# Reading a nanobody interface with an FKBP domain

Our starting design was a 120-residue nanobody, and modelling could not say with confidence how it sat on its target, the FKBP-type PPIase domain of FK506-binding protein 3 from Dictyostelium discoideum. Every structure and binding effect here was computed rather than measured, so take each as a prediction.

The starting nanobody: QVQLVESGGGLVQAGGSLRLSCAASGSTSGLYGMGWYRQAPGKQRELVAAINTEGDTRYGDFVKGRFTISRGNAKNTVYLQMNSLSVEDTAVYYCAASIHLRLFLTRGYWGQGTQVTVSS

The target: GDYISLKYVGKFEDGTVFDSSEIHGGFSFNFTIGERKVIPGLEIGTINICEGEKRSIKIPYQLAYGENGIENAIPPRTDIYFDLEVVSIE

Predicted structure:
Amino acid sequence: GDYISLKYVGKFEDGTVFDSSEIHGGFSFNFTIGERKVIPGLEIGTINICEGEKRSIKIPYQLAYGENGIENAIPPRTDIYFDLEVVSIE
Amino acid sequence: QVQLVESGGGLVQAGGSLRLSCAASGSTSGLYGMGWYRQAPGKQRELVAAINTEGDTRYGDFVKGRFTISRGNAKNTVYLQMNSLSVEDTAVYYCAASIHLRLFLTRGYWGQGTQVTVSS
Repeated sequence: GDYISLKYVGKFEDGTVFDSSEIHGGFSFNFTIGERKVIPGLEIGTINICEGEKRSIKIPYQLAYGENGIENAIPPRTDIYFDLEVVSIE
Repeated sequence: QVQLVESGGGLVQAGGSLRLSCAASGSTSGLYGMGWYRQAPGKQRELVAAINTEGDTRYGDFVKGRFTISRGNAKNTVYLQMNSLSVEDTAVYYCAASIHLRLFLTRGYWGQGTQVTVSS
């Protein structure tokens, strides 16, 4: 149950950014592992991540937004990529 | 489905002050942050100030204490108090809002912008 604060850039395979910390004022995103507030691929992709670490991960659609995606945001059956920077772990 | 309306821009003498306002309306139930960005002709858009629902604030390095972002009691409204303005602050100022959709997915919305012109 670590509490993670991170900054991110979310991209499609072609490099198109669909979301990022910068769009939201540069604030970090915070979550606790195991609370199921994030897609499973993010919890898996942050296993053993360290404070200050920069990590790039690919999340297959089955562990992201699935067969249906999110209307007007993420297409169906779409793999997504995150560039992460860990601000803190508590 | 979120609309942002900026106001308060205009022409001001160097050293002067302006107060910008932005109101969000529409589907705002997931709103978790608002802020101001600016863009001068031929330059990249840059962060001016942002505030989240927890009250944390962030400012662009160029602000140097001259500007203050705050939230109104209307919760979907933010203000930018701009003091000690210089010609270099001349730009279109855009309001932005951040909406939490689900499971780490968020979405940003932008206003049409309001012109701030600082004359010497």

Residues are numbered sequentially along each chain, not by an antibody scheme. All substitutions were in the nanobody, each variant being built on the best design so far, the baseline.

## 1. G33N + G108R

Grafting G33N + G108R onto the starting design improved its predicted grip. A credible pose appeared: in CDR1, Asn33 hydrogen-bonded to the backbone of target His24 and lay against target Phe27. In CDR3, Arg108 bonded to the backbone of target Ile23 and touched His24. Glycine has no side chain to offer such bonds, which may explain the gain. This became the baseline.

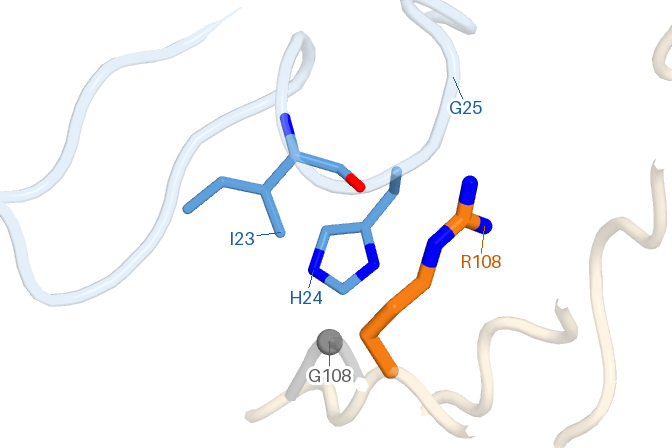
G108R beside target Ile23, His24 and Gly25, with the old side chain gray, the new one orange and target residues blue. These views use one predicted model apiece and draw its polar contacts as dashes; the description keeps to bonds found in a majority of the models.

## 2. N52Q + E54M

Incorporating N52Q + E54M reduced predicted affinity. In CDR2, Asn52 had rested on target Phe27, and Glu54 had hydrogen-bonded to target Asn30. Methionine would replace that bond poorly, but the variant had no reliable pose in which to check. The baseline stayed.

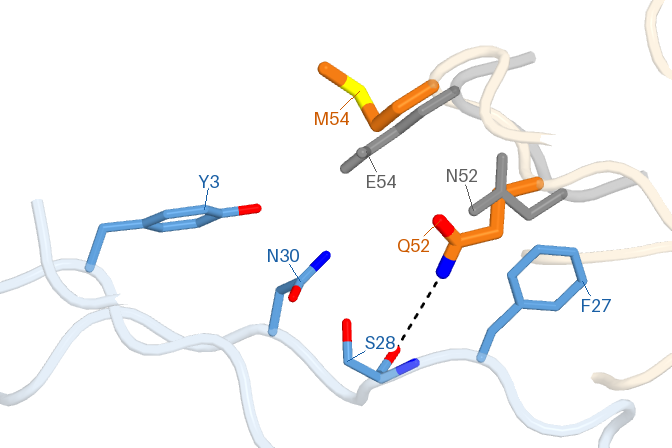
N52Q + E54M near target Tyr3, Phe27, Ser28 and Asn30.

## 3. N52L + L105M

N52L + L105M rendered the modelled binder less sticky and was dropped. Asn52 had met target Phe27, and CDR3's Leu105 had met target Ile70. The new placement was uncertain, so we cannot trace the loss to either contact.

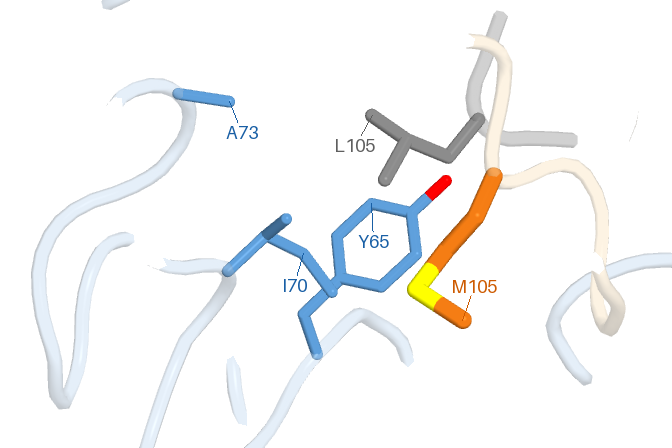
L105M near target Tyr65, Ile70 and Ala73.

## 4. S98N + H100W

Grafting S98N + H100W into CDR3 left the predicted grip about the same. Asn98 still touched target His24 but lacked serine's hydrogen bond, while Trp100 leaned on target Phe29 as histidine had. Gains and losses elsewhere may have balanced out, and neither substitution was kept.

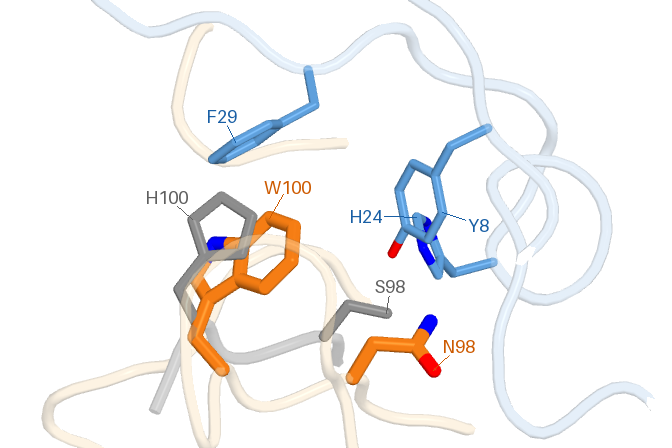
S98N + H100W near target Tyr8, His24 and Phe29.

## 5. H100E + T106L

Incorporating H100E + T106L greatly boosted predicted affinity. Glu100 kept the contact with target Phe29. Further along CDR3, Thr106 had hydrogen-bonded to target Asp19 and His24; Leu106 held Asp19 through its backbone and nestled against both His24 and Phe29. Binder Tyr32 also gained contacts with target Ser28 and Phe29. Leucine plausibly suited that aromatic surface better, though we cannot divide the credit. Both substitutions entered the baseline.

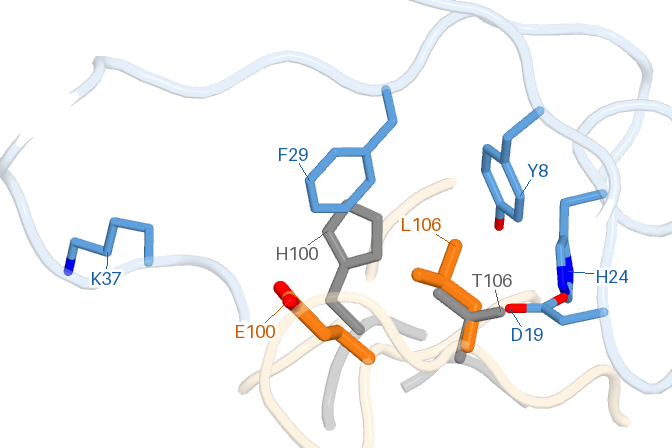
H100E + T106L near target Asp19, His24, Phe29 and Lys37.

## 6. Y32H + F104Y

Y32H + F104Y made the modelled binder far less sticky and was dropped. CDR3's Phe104 had filled a pocket of target Leu6, Tyr8, Phe29, Val38, Leu42 and Phe82. Tyr104 lost much of that lining and bonded to the backbone of target Asn30, suggesting that the greasy pocket disfavored a hydroxyl. In CDR1, His32 only grazed the stretch that tyrosine had hydrogen-bonded.

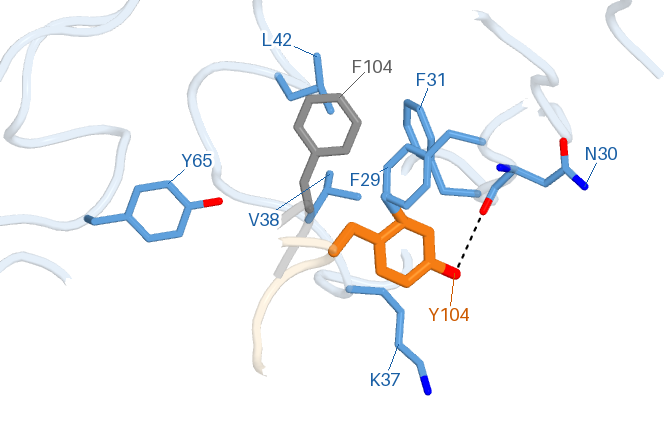
F104Y near target Phe29, Asn30, Phe31, Val38 and Leu42.

## 7. L103I + R108Y

Grafting L103I + R108Y into CDR3 sharply loosened the predicted grip. Ile103 kept leucine's contacts with target Lys37, Val38 and Tyr65, while Tyr108 lost arginine's bond to target Ile23. Binder Glu100 also left target Phe29, and binder Phe104 left target Leu6. Perhaps the loop shifted, but these modest changes hardly explain so large a loss. The baseline held.

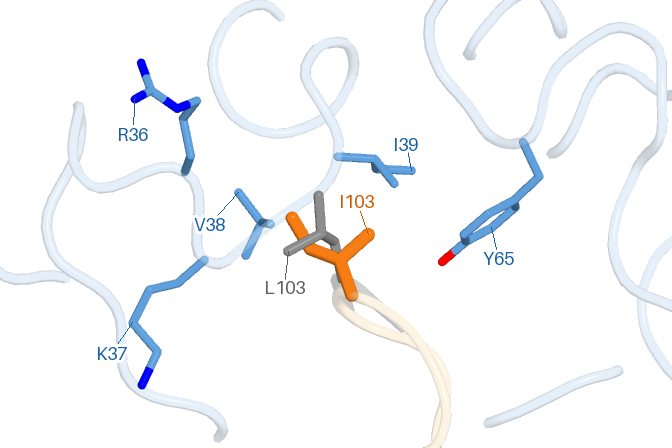
L103I near target Lys37, Val38 and Tyr65.

## 8. R107Y + R108I

Incorporating R107Y + R108I did not appreciably alter predicted affinity, so the baseline stayed. CDR3 position 107 merely brushed the target with either side chain. Ile108 touched target Ile23 without arginine's hydrogen bond, which suggests that the bond was dispensable here.

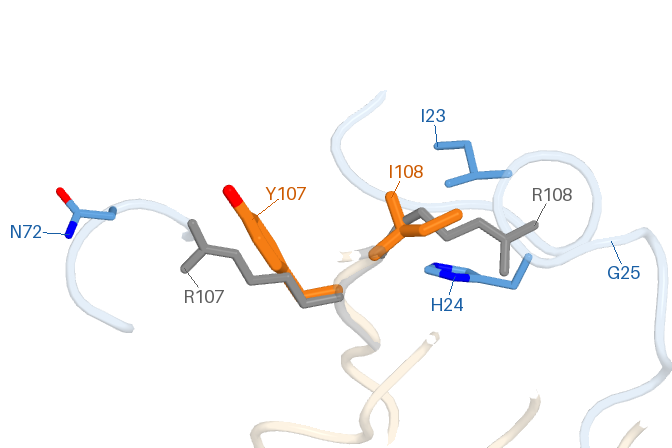
R107Y + R108I near target Ile23, His24 and Asn72.

## 9. S98P + L103Y

S98P + L103Y left the modelled binder much less sticky and was discarded. Ser98 had hydrogen-bonded to target His24, and Leu103 had lain against target Lys37 and Val38. Proline might have constrained the loop, or tyrosine crowded it, but no trustworthy pose emerged to tell us.

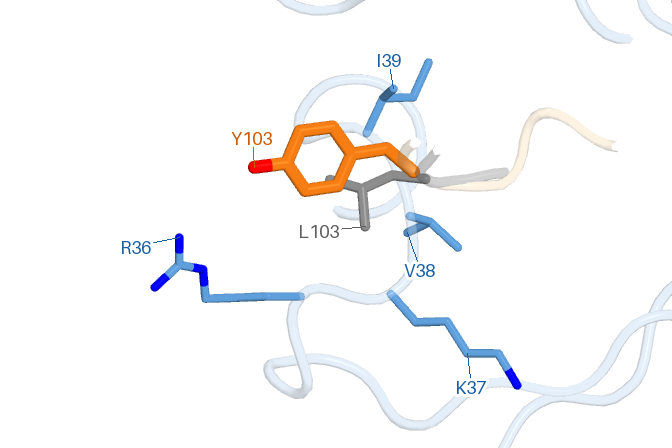
L103Y near target Arg36, Lys37, Val38 and Ile39.

## 10. D56S + L103G

Adding D56S + L103G loosened the predicted grip. CDR2 position 56 scarcely reached target Phe27 before or after. Gly103 made backbone bonds to target Ile39 and Tyr65 but gave up leucine's packing against Lys37 and Val38, and binder Phe104 lost its bond to Tyr65. The missing leucine seems the likelier cause. Neither substitution was kept.

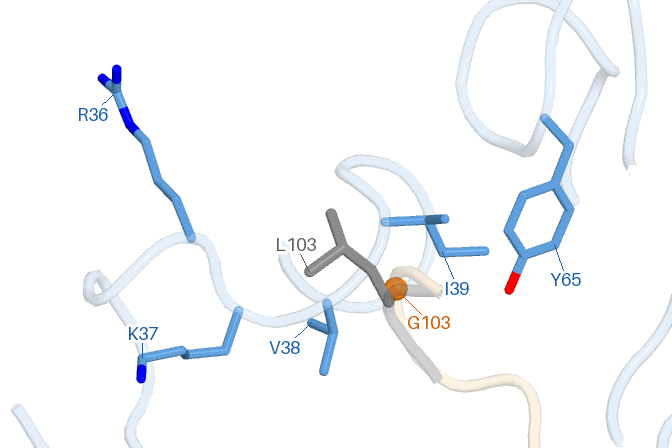
L103G near target Lys37, Val38, Ile39 and Tyr65.

## 11. L103G + F104Y

Incorporating L103G + F104Y greatly reduced predicted affinity. Gly103 again lacked leucine's packing, and Tyr104 retained only target Phe29 from the whole pocket. The loop had apparently lost neighboring hydrophobic anchors, and the baseline stood.

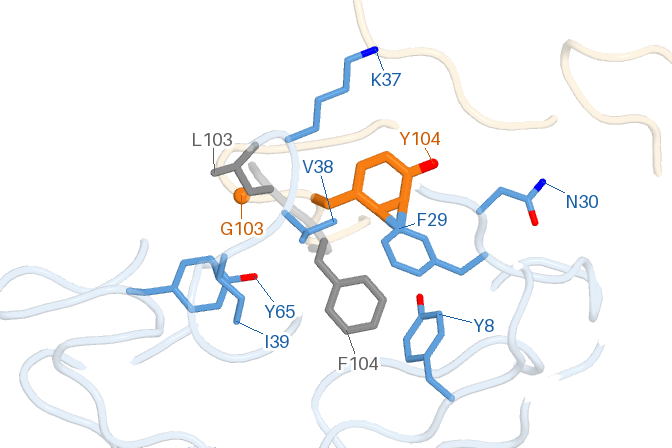
L103G + F104Y near target Tyr8, Phe29, Val38 and Tyr65.

## 12. Y32H + L105W

Y32H + L105W rendered the modelled binder stickier. Leu105 had touched target Phe18, Tyr65, Ile70 and Ile74; the broader Trp105 lay across Asp19, Ile70 and Ala73. His32 kept the bond to target Ser28 but let go of Phe29. Notice the neighbors: binder Phe104 reached target Ile39, and binder Leu106 gained a backbone bond to target His24. Tryptophan may therefore have seated the loop better, though it was not tested alone. Both substitutions joined the baseline.

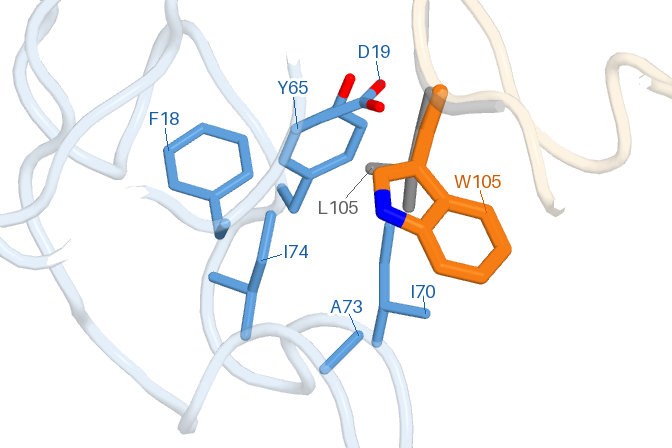
L105W near target Phe18, Asp19, Ile70 and Ala73.

## 13. H32G + L106V

Grafting H32G + L106V onto this baseline greatly weakened its predicted grip. Gly32 lost histidine's bond to target Ser28. Val106 still touched target His24 but lost Phe29 and the backbone bonds to Asp19 and His24, perhaps because valine is shorter and branches closer to the backbone. Binder Glu54 also released target Tyr3 and Asn30. The variant was dropped.

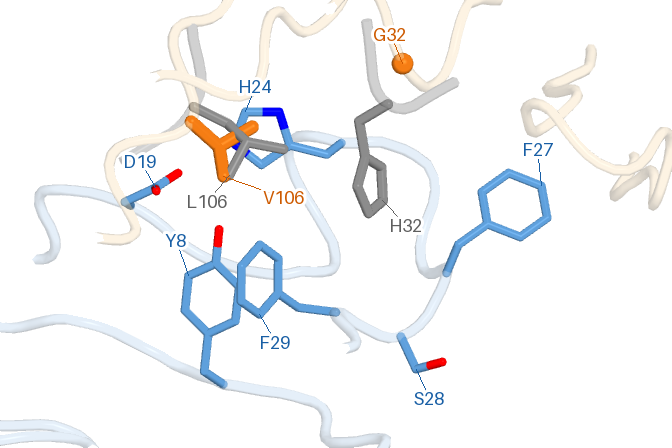
H32G + L106V near target Asp19, His24, Ser28 and Phe29.

## 14. W105K + R108I

Incorporating W105K + R108I lowered predicted affinity, leaving the baseline in place. Lys105 touched much the same surface as leucine once had, and Ile108 lacked the bond to target Ile23. Binder Phe104 and Leu106 lost their recently gained contacts. Since R108I had been tolerated in variant 8, losing tryptophan probably mattered more.

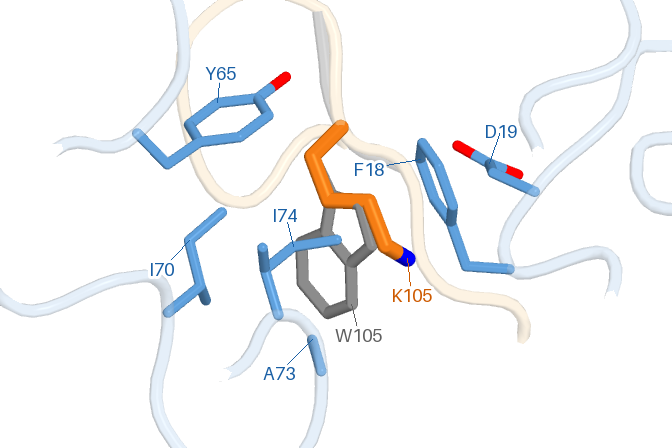
W105K near target Phe18, Asp19, Tyr65 and Ile70.

## 15. N33S + W105L

N33S + W105L made the modelled binder less sticky and was not kept. Ser33 preserved asparagine's contacts with target His24 and Phe27. Leu105 returned to its earlier partners, while binder Phe104 lost target Ile39 and binder Leu106 lost its bond to target His24. That again suggested tryptophan had helped position its neighbors.

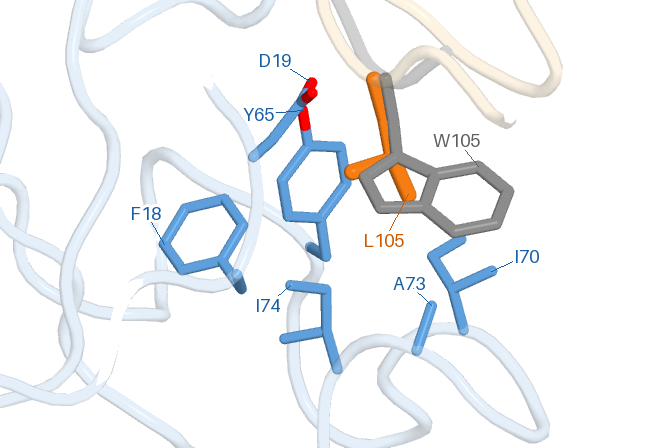
W105L near target Phe18, Tyr65, Ile70 and Ile74.

## 16. N33I + L103W

Adding N33I + L103W sharply loosened the predicted grip. Ile33 could not make asparagine's bond to target His24, and Trp103 moved off target Lys37 toward Ile39 and Pro40. Binder His32 and Glu54 lost their hydrogen bonds too, so the bulky ring may have displaced the other loops. The baseline stayed.

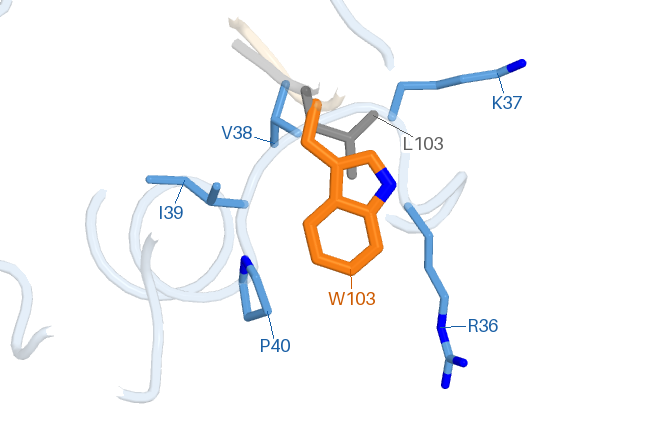
L103W near target Lys37, Val38, Ile39 and Pro40.

## 17. W105V + R108Y

Incorporating W105V + R108Y cut predicted affinity steeply. Trp105 had covered target Asp19, Ile70 and Ala73, and Arg108 had bonded to target Ile23. Valine may have been too small, but without a dependable pose the cause remained open. The variant was discarded.

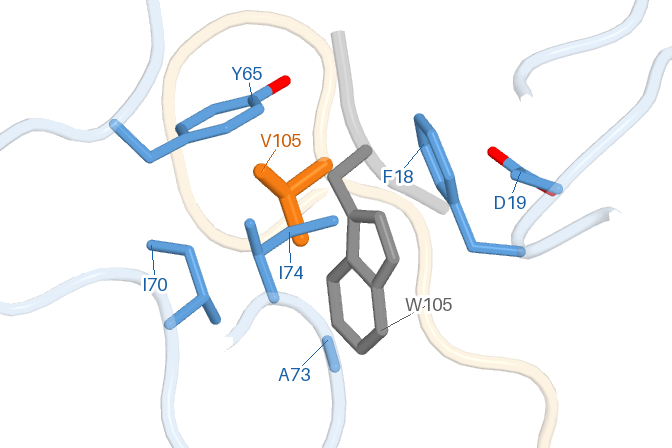
W105V near target Asp19, Ile70 and Ala73.

## What this target wants

The best design was variant 12, carrying Y32H + G33N + H100E + L105W + T106L + G108R. It had a confidently modelled interface and was predicted to bind far better than the start.

Its sequence: QVQLVESGGGLVQAGGSLRLSCAASGSTSGLHNMGWYRQAPGKQRELVAAINTEGDTRYGDFVKGRFTISRGNAKNTVYLQMNSLSVEDTAVYYCAASIELRLFWLRRYWGQGTQVTVSS

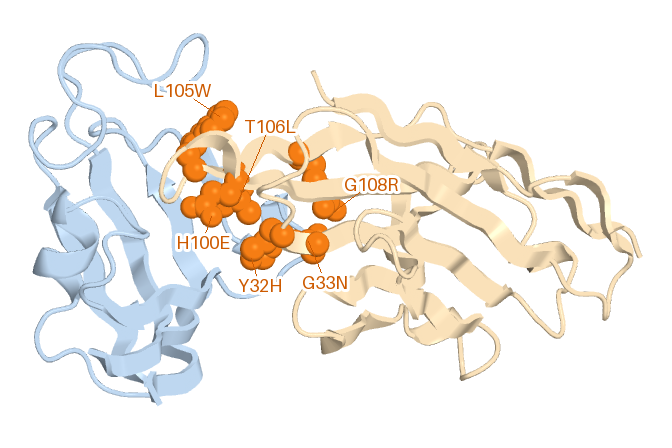
The final complex, with the target pale blue, the binder pale orange and side chains that differ from the start as orange spheres.

Above all, the predictions favored a hydrophobic run in the binder's CDR3: Leu103 against target Lys37 and Val38, Phe104 in the nonpolar pocket, a broad Trp105 over target Ile70 and Ala73, and Leu106 against target His24 and Phe29. The backbone of that run bonded to target Tyr65, Asp19 and His24.

Around it, they favored polar binder side chains with hydrogen-bond partners: His32 with target Ser28, Asn33 and Ser98 with target His24, and Glu54 with target Tyr3 and Asn30. Binder Asn52 and Glu100 rested on target Phe27 and Phe29, respectively, while binder positions 107 and 108 tolerated some change.

Because substitutions came in pairs, each warning is an inference. Still, the predictions favored avoiding a hydroxyl at binder position 104, replacements for leucine at 103, smaller side chains at 105 or 106, glycine at 32 and tyrosine at 108.